User: An arginine, with its long positively charged side chain, sits on a strand beside a proline-containing loop in the bleomycin resistance protein from Actinomycetes. That surface is the target of a 91-residue minibinder.

Target sequence: MIHDDTARRSRGIARAPVYLDHVNARLNGQTAPILPSRDLSATVEFYTRLGFTVDGRYPDDGYLIISRDDVELHFFSAPDMSPLADAHAVYLRLDTDVRAVHEEWSRLGITDSPTGNPRLLAPEMTGYGMLEFALVDPDGNLFRIGAEIP

Starting design: MDKKILEAAEKFVEALDEWNSSGGDEEAYEDMLEAAEELLEAVEEYVEENEDVDEELKELYEELKAYVNRPIPWTDSLIKAIAKELIKRFS

Structure prediction before any mutation:
């Protein structure tokens, strides 16, 4: 690590090599998963119970944008999709409070059955260093929601 | 009771846990897939021999079958939940 801190330059932990200010752009933004939905109205009903807000609803284009906190999701209309074959997956890494999110959603009456859409499975310690639970939405889309175990 | 399903489901859970803790060991992955195939075979045999299988068991069977036919790594936790339910059901 090259360390340099002078009055006429950016201040930080280290001065990079001479080319840094012209070499690297930053991917400073959010990503939004784009997920299939057999019925966008049912998708709105399900996700608003989970605390999401509708940001945009475009029925002529078969498109939906929702968000909660820092999470933004898009949905496209796919009335003929097969959940087992066509559903998508999202990994959501939380900084904290995986159990708190699960506890909040567990009060909504979503079954904890190992099958069926939707379903909400209990948090488990994984063999790869995460505490993680699964949410499966009405169309079979999988959210793996986890945090690193300290 | 059908000990084949119980033994295969327990073997699969153990193999999955070993795969997940292995840091990407190819042999552990292949062992896990083999255990999943054995579990599917046991469940399929049971479903074929019993004409009054309930809807929940049919759903467990269909999702397990989809996984074995096209293993998708990020769905492992869902298949683990299925195997644990099979253990509970056939204990």
């Amino acid at each position: 690590m090259i360390h340099d801190d002078t009055a006429r330059r950016s201040r930080g932990i280290a001065r990079a090599p001479v080319y840094l200010d012209h070499v690297n752009a930053r991917l400073n933004g959010q990503t939004a998963p784009i997920l299939p939905s057999r019925d966008l109205s049912a998708t709105v009903e399900f996700y608003t119970r989970l605390g999401f807000t509708v940001d945009g609803r475009y029925p002529d284009d078969g498109y939906l944008i929702i968000s909660r906190d820092d999470v933004e999701l898009h949905f496209f209309s796919a009335p003929d999709m097969s959940p087992l074959a066509d559903a998508h997956a999202v990994y959501l890494r939380l900084d904290t409070d995986v159990r708190a999110v699960h506890e909040e959603w567990s009060r909504l009456g979503i079954t904890d059955s190992p099958t069926g859409n939707p379903r909400l499975l209990a948090p488990e310690m994984t063999g790869y260093g995460m505490l993680e639970f699964a949410l499966v939405d009405p169309d079979g889309n999988l959210f793996r929601i986890g945090a690193e175990i300290p | 009771m059908d000990k084949k399903i119980l033994e295969a489901a327990e073997k699969f859970v153990e193999a999955l846990d070993e795969w997940n803790s292995s840091g990407g060991d190819e042999e552990a992955y292949e062992d896990m897939l083999e255990a999943a195939e054995e579990l599917l075979e046991a469940v399929e045999e049971y479903v074929e021999e019993n004409e009054d299988v309930d809807e929940e068991l049919k759903e467990l069977y269909e999702e397990l079958k989809a996984y074995v036919n096209r293993p998708i790594p990020w769905t492992d936790s869902l298949i683990k939940a299925i195997a644990k339910e099979l253990i509970k059901r056939f204990s």

How do the two meet?

Model: Every structure and effect here comes from a prediction model, with no binding measurements behind it. The binder's helix 3 lies against target Leu84, Thr115 and that arginine, Arg119. Helix 4 reaches target Pro114, Glu124, Val136 and Leu142, while helix 1 touches target Tyr128. Each design mutates the reference, meaning the best binder so far, initially the starting design.

User: What does S21K do in helix 1?

Model: It is predicted to leave binding about the same. Lysine, like serine, only grazes target Gly127, so the added length and charge find no partner.

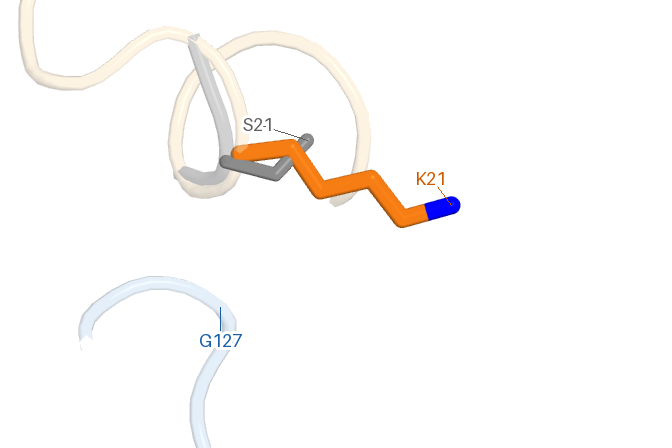
S21K beside target Gly127, with the old side chain gray, the new one orange and target residues blue. Here and below, any dashes link polar atoms that lie close in one sampled model; some don't hold up in repeat predictions, and the text doesn't count them.

User: And N20S with E59N, in helices 1 and 3?

Model: The pair is expected neither to help nor to hurt. Ser20 gives up asparagine's packing on target Tyr128. Asn59 still rests on target Thr115 but loses glutamate's hydrogen bond to it, while binder Glu63 gains contact with that threonine.

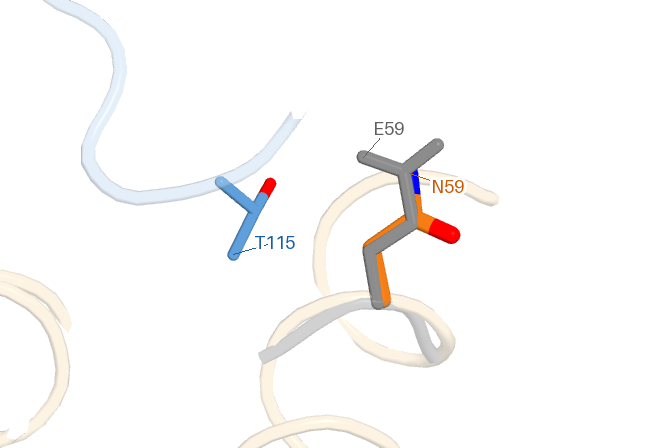
E59N next to target Thr115.

User: How about D76E in helix 4?

Model: The model finds it about as likely to bind. Aspartate has no steady target contact, and the longer glutamate merely brushes target Arg144.

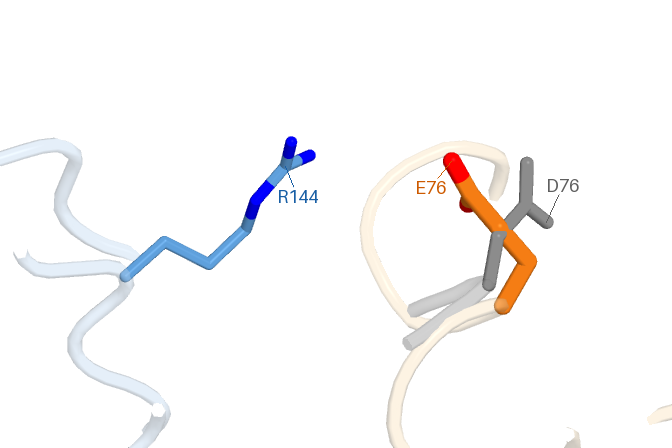
D76E with target Arg144.

User: What about S21Q together with L78Y in helix 4?

Model: That design is predicted to weaken binding. Gln21 has no steady contact. Tyr78 trades leucine's packing on target Val136 and Leu142 for Leu121, and binder Ile82 loses target Thr115. A bulky, polar ring may suit this hydrophobic patch poorly, though the two mutations are not separated.

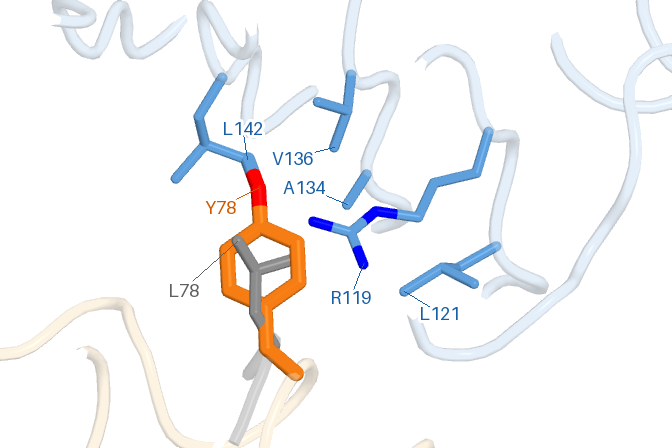
L78Y among target Arg119, Leu121, Ala134, Val136 and Leu142.

User: Does E62Q in helix 3 matter?

Model: No real change in binding is predicted. Charged or neutral, this side chain hardly reaches target Leu84. Binder Ala81 loses its packing on target Pro114 without apparent cost.

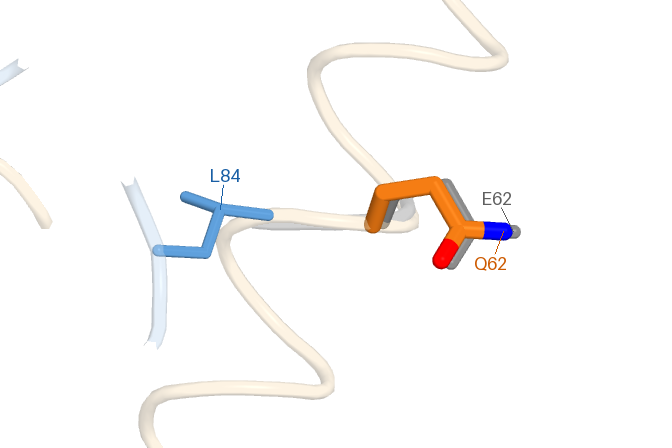
E62Q near target Leu84.

User: What if N20E is paired with S21K?

Model: Together they are predicted to strengthen binding, and they become the reference. Asn20 packed only on target Tyr128, whereas Glu20 also packs on Gly127 and hydrogen-bonds to its backbone. Lys21 now settles against Gly127 too. Glycine leaves the backbone accessible, which plausibly suits glutamate's reach. Since S21K alone was neutral, the gain probably needs Glu20, perhaps with lysine's help.

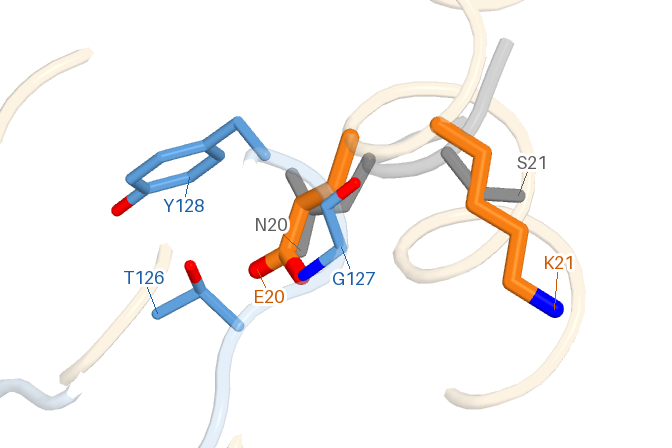
N20E and S21K along target Thr126, Gly127 and Tyr128.

User: What happens with L60M in helix 3?

Model: It is expected to help, and is carried forward. In the reference, Leu60 packs only on target Pro114, while Met60 covers Thr115 as well, perhaps because an unbranched chain follows the loop more easily. Nearby, binder Glu56 gains a hydrogen bond to target Ser113, Glu63 replaces Glu59 as Thr115's hydrogen-bond partner, and binder Ile82 shifts from Thr115 to Pro114.

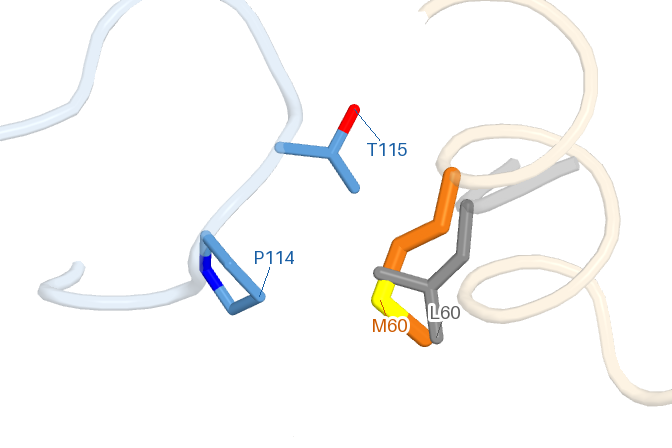
L60M against target Pro114 and Thr115.

User: And W74G, in the loop before helix 4?

Model: This design is more likely to bind, by the model, and takes over as the reference. Tryptophan's packing on target Ala89 disappears, but the backbone hydrogen bond to target Arg144 survives. Helix 3 readjusts: Glu59 regains its bond to target Thr115, Glu63 bonds to the target's Gly116 backbone instead, and the contacts of Glu56 with target Ser113 and Met60 with target Pro114 lapse. These trades do not clearly explain the gain, though a more flexible loop might let the helices seat better.

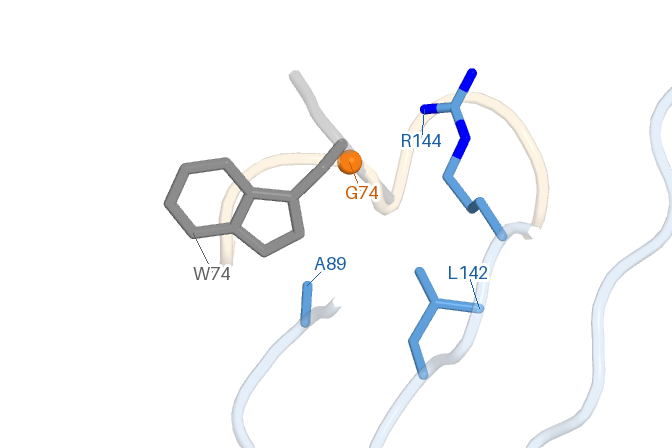
W74G with target Ala89, Leu142 and Arg144.

User: What does E62A do?

Model: Binding is predicted to stay much the same. Alanine skims target Leu84 just as glutamate does, consistent with a position at the interface's edge.

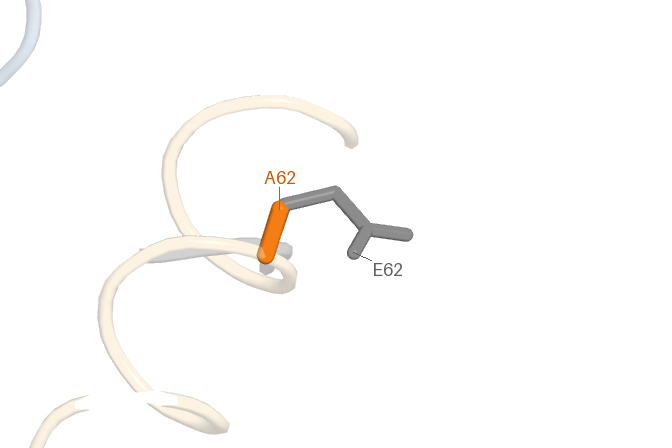
E62A, with no target residue close enough to be drawn.

User: How does L78F fare?

Model: It is predicted to impair binding severely. Phenylalanine keeps leucine's contacts with target Val136 and Leu142 and adds Arg119, but binder Gly74 loses its backbone bond to target Arg144. The ring may be too large, wedging the neighboring loop away.

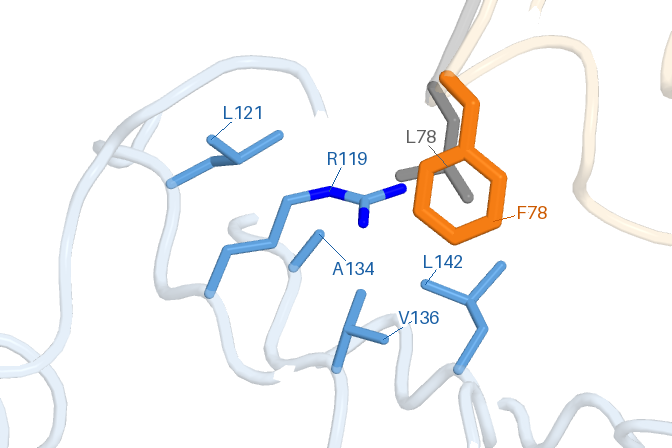
L78F among target Arg119, Leu121, Ala134, Val136 and Leu142.

User: What about E59Q?

Model: It is expected to make little difference. Gln59 still packs on target Thr115, though without glutamate's hydrogen bond.

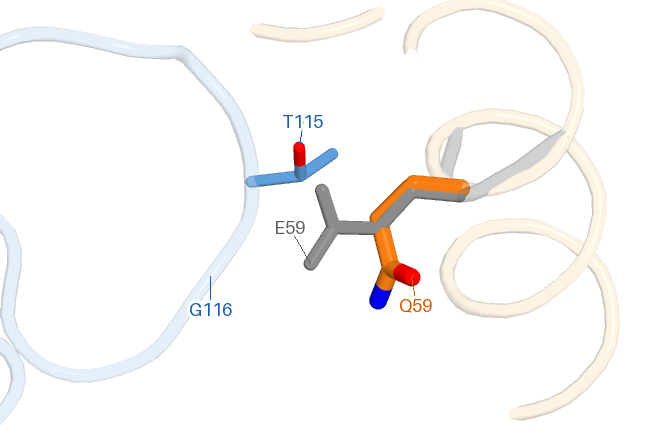
E59Q beside target Thr115 and Gly116.

User: And E59D?

Model: By the model, the design is no more or less likely to bind. The shorter acid also keeps the packing on target Thr115 and drops the hydrogen bond. With asparagine and glutamine behaving alike, that bond appears dispensable.

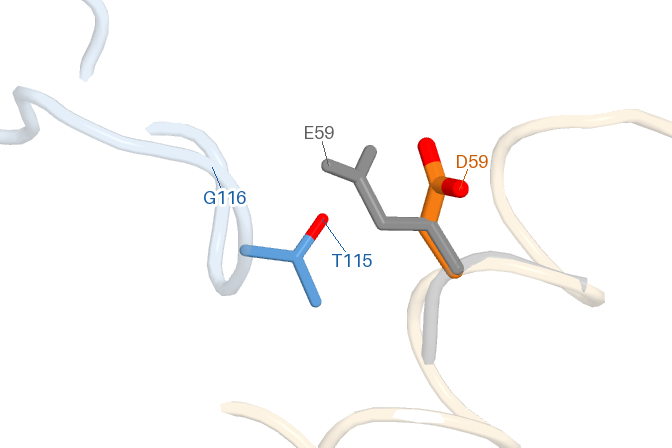
E59D beside target Thr115 and Gly116.

User: What follows from E20L with M60G?

Model: The pair is predicted to weaken binding sharply. Leu20 keeps target Tyr128, but its side chain cannot hydrogen-bond, and both it and binder Lys21 lose target Gly127. Gly60 has no side chain to replace methionine's packing on target Thr115, and may also destabilize its helix. Either mutation could be responsible.

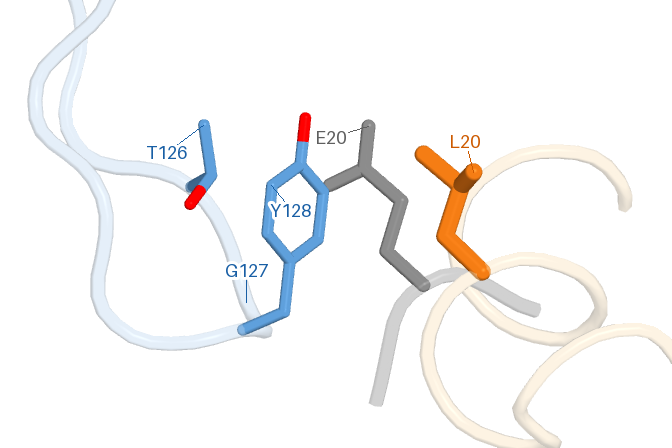
E20L by target Thr126, Gly127 and Tyr128.

User: How about I72K in the loop, with S77V in helix 4?

Model: They are predicted to improve binding, and both enter the reference. Where Ile72 packed on target Ala87, Lys72 hydrogen-bonds to its backbone. Val77 keeps serine's contact with target Arg144 and adds Leu142, a natural partner for a hydrophobic side chain. Binder Met60 regains target Pro114, while Leu78 loses target Val136. The credit cannot be divided between the mutations.

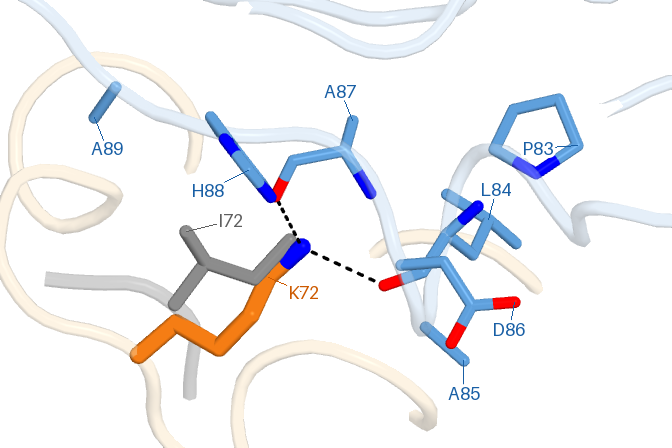
I72K alongside the target stretch from Pro83 to Ala89, including Ala87.

User: What do E63K and L78F do together?

Model: They are expected to hurt badly. Glu63 forms a salt bridge with target Arg119, bonds to the Gly116 backbone and packs on Leu84 and Thr115. Lys63 keeps only Thr115 and puts a positive charge near the arginine. Phe78 again reaches beyond target Leu142 to Arg119 and Val136, and binder Tyr67 loses its hold on target Leu84 and Arg119. Repulsion is plausible, but L78F alone was already heavily penalized, so lysine's own cost is unknown.

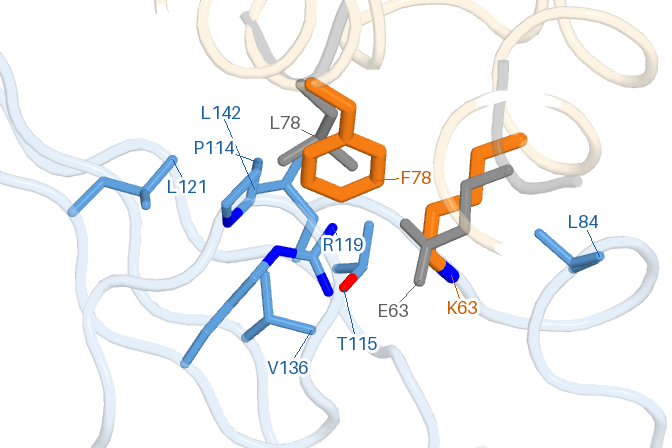
E63K and L78F with target residues including Leu84, Thr115, Arg119, Val136 and Leu142.

User: What is the effect of M60F?

Model: Predicted binding is essentially unchanged, so methionine stays. Phenylalanine covers the same target residues, Pro114 and Thr115. Binder Leu78 gains packing on target Arg119 and Val136, perhaps offsetting the loss of Tyr67's contacts and of Glu63's bond to target Gly116.

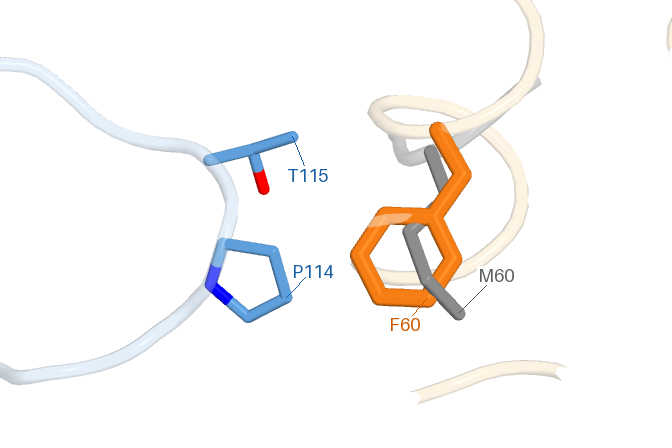
M60F against target Pro114 and Thr115.

User: And V77E with A81I, both in helix 4?

Model: That design is less likely to bind, by the model. Glu77 abandons valine's packing on target Leu142 and Arg144, only grazing Tyr128, Glu132 and Arg144. Ile81 adds target Leu121 to alanine's contact with Pro114, but binder Glu63 loses target Thr115 and Gly116, and Tyr67 loses target Leu84. Charge near a hydrophobic patch or extra bulk at 81 could each be the cause.

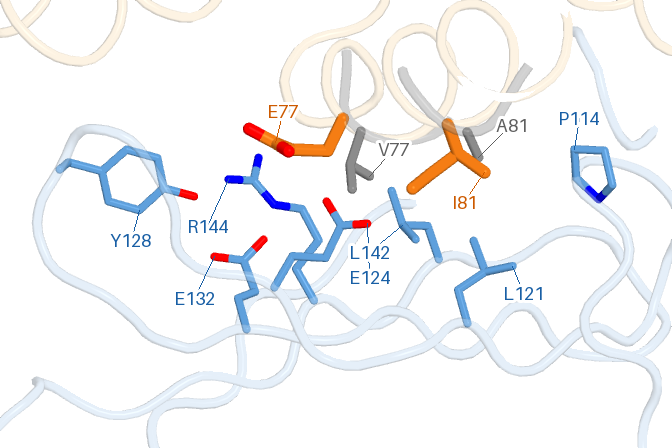
V77E and A81I with target residues including Pro114, Leu121, Glu132, Leu142 and Arg144.

User: What about L78V with K80R?

Model: This combination is predicted to impair binding. The shorter Val78 scarcely reaches target Leu142, on which leucine packs, and Arg80 keeps lysine's charge but loses its salt bridge to target Glu124. Binder Ala81 gains target Leu121, while Tyr67's contacts and Glu63's bond to target Gly116 disappear. The two mutations' effects cannot be told apart.

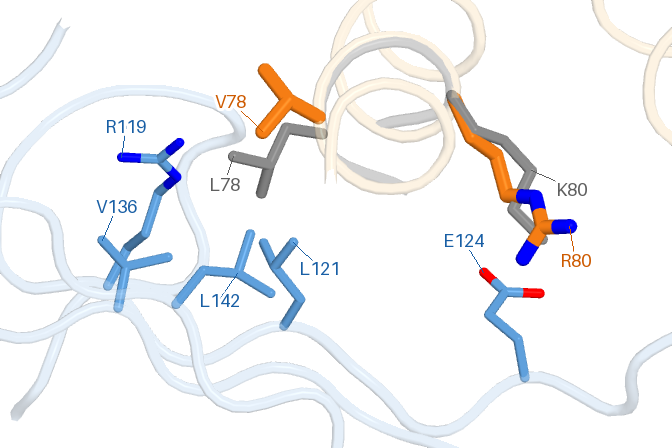
L78V and K80R with target Arg119, Leu121, Glu124, Val136 and Leu142.

User: Which design is best overall?

Model: The one carrying N20E, S21K, L60M, I72K, W74G and S77V. It is far more likely to bind than the starting design, by the model, and its interface is predicted with confidence.

Final design: MDKKILEAAEKFVEALDEWEKSGGDEEAYEDMLEAAEELLEAVEEYVEENEDVDEELKEMYEELKAYVNRPKPGTDVLIKAIAKELIKRFS

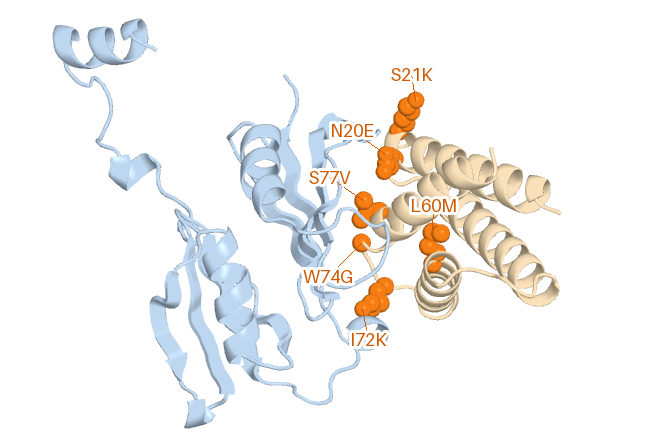
The final complex, with the target pale blue, the binder pale orange and side chains that differ from the start as orange spheres.

User: So what does this target want from a binder?

Model: The predictions favor well-fitted hydrophobic side chains surrounded by polar contacts, several of them to the target's backbone. Binder position 60 does well with methionine or phenylalanine across target Pro114 and Thr115. Target Leu142 is best served by valine at binder position 77 and leucine at 78.

Around these, the favored binder has Glu20 and Lys21 at target Gly127, Lys72 bonding to target Ala87's backbone, and Gly74 bonding through its own backbone to target Arg144. Binder Glu63 and Tyr67 engage target Arg119, Asp76 pairs with target Arg144, and Lys80 and Lys84 pair with target Glu124, though these contacts' individual worth is unsettled. Binder position 59 tolerates acids or amides, and 62 seems to matter little.

The clearest thing to avoid is an aromatic ring at 78, above all phenylalanine. The predictions also disfavor leucine at 20 with glycine at 60, glutamate at 77 with isoleucine at 81, and valine at 78 with arginine at 80. A positive charge at 63, facing target Arg119, is suspect on chemical grounds.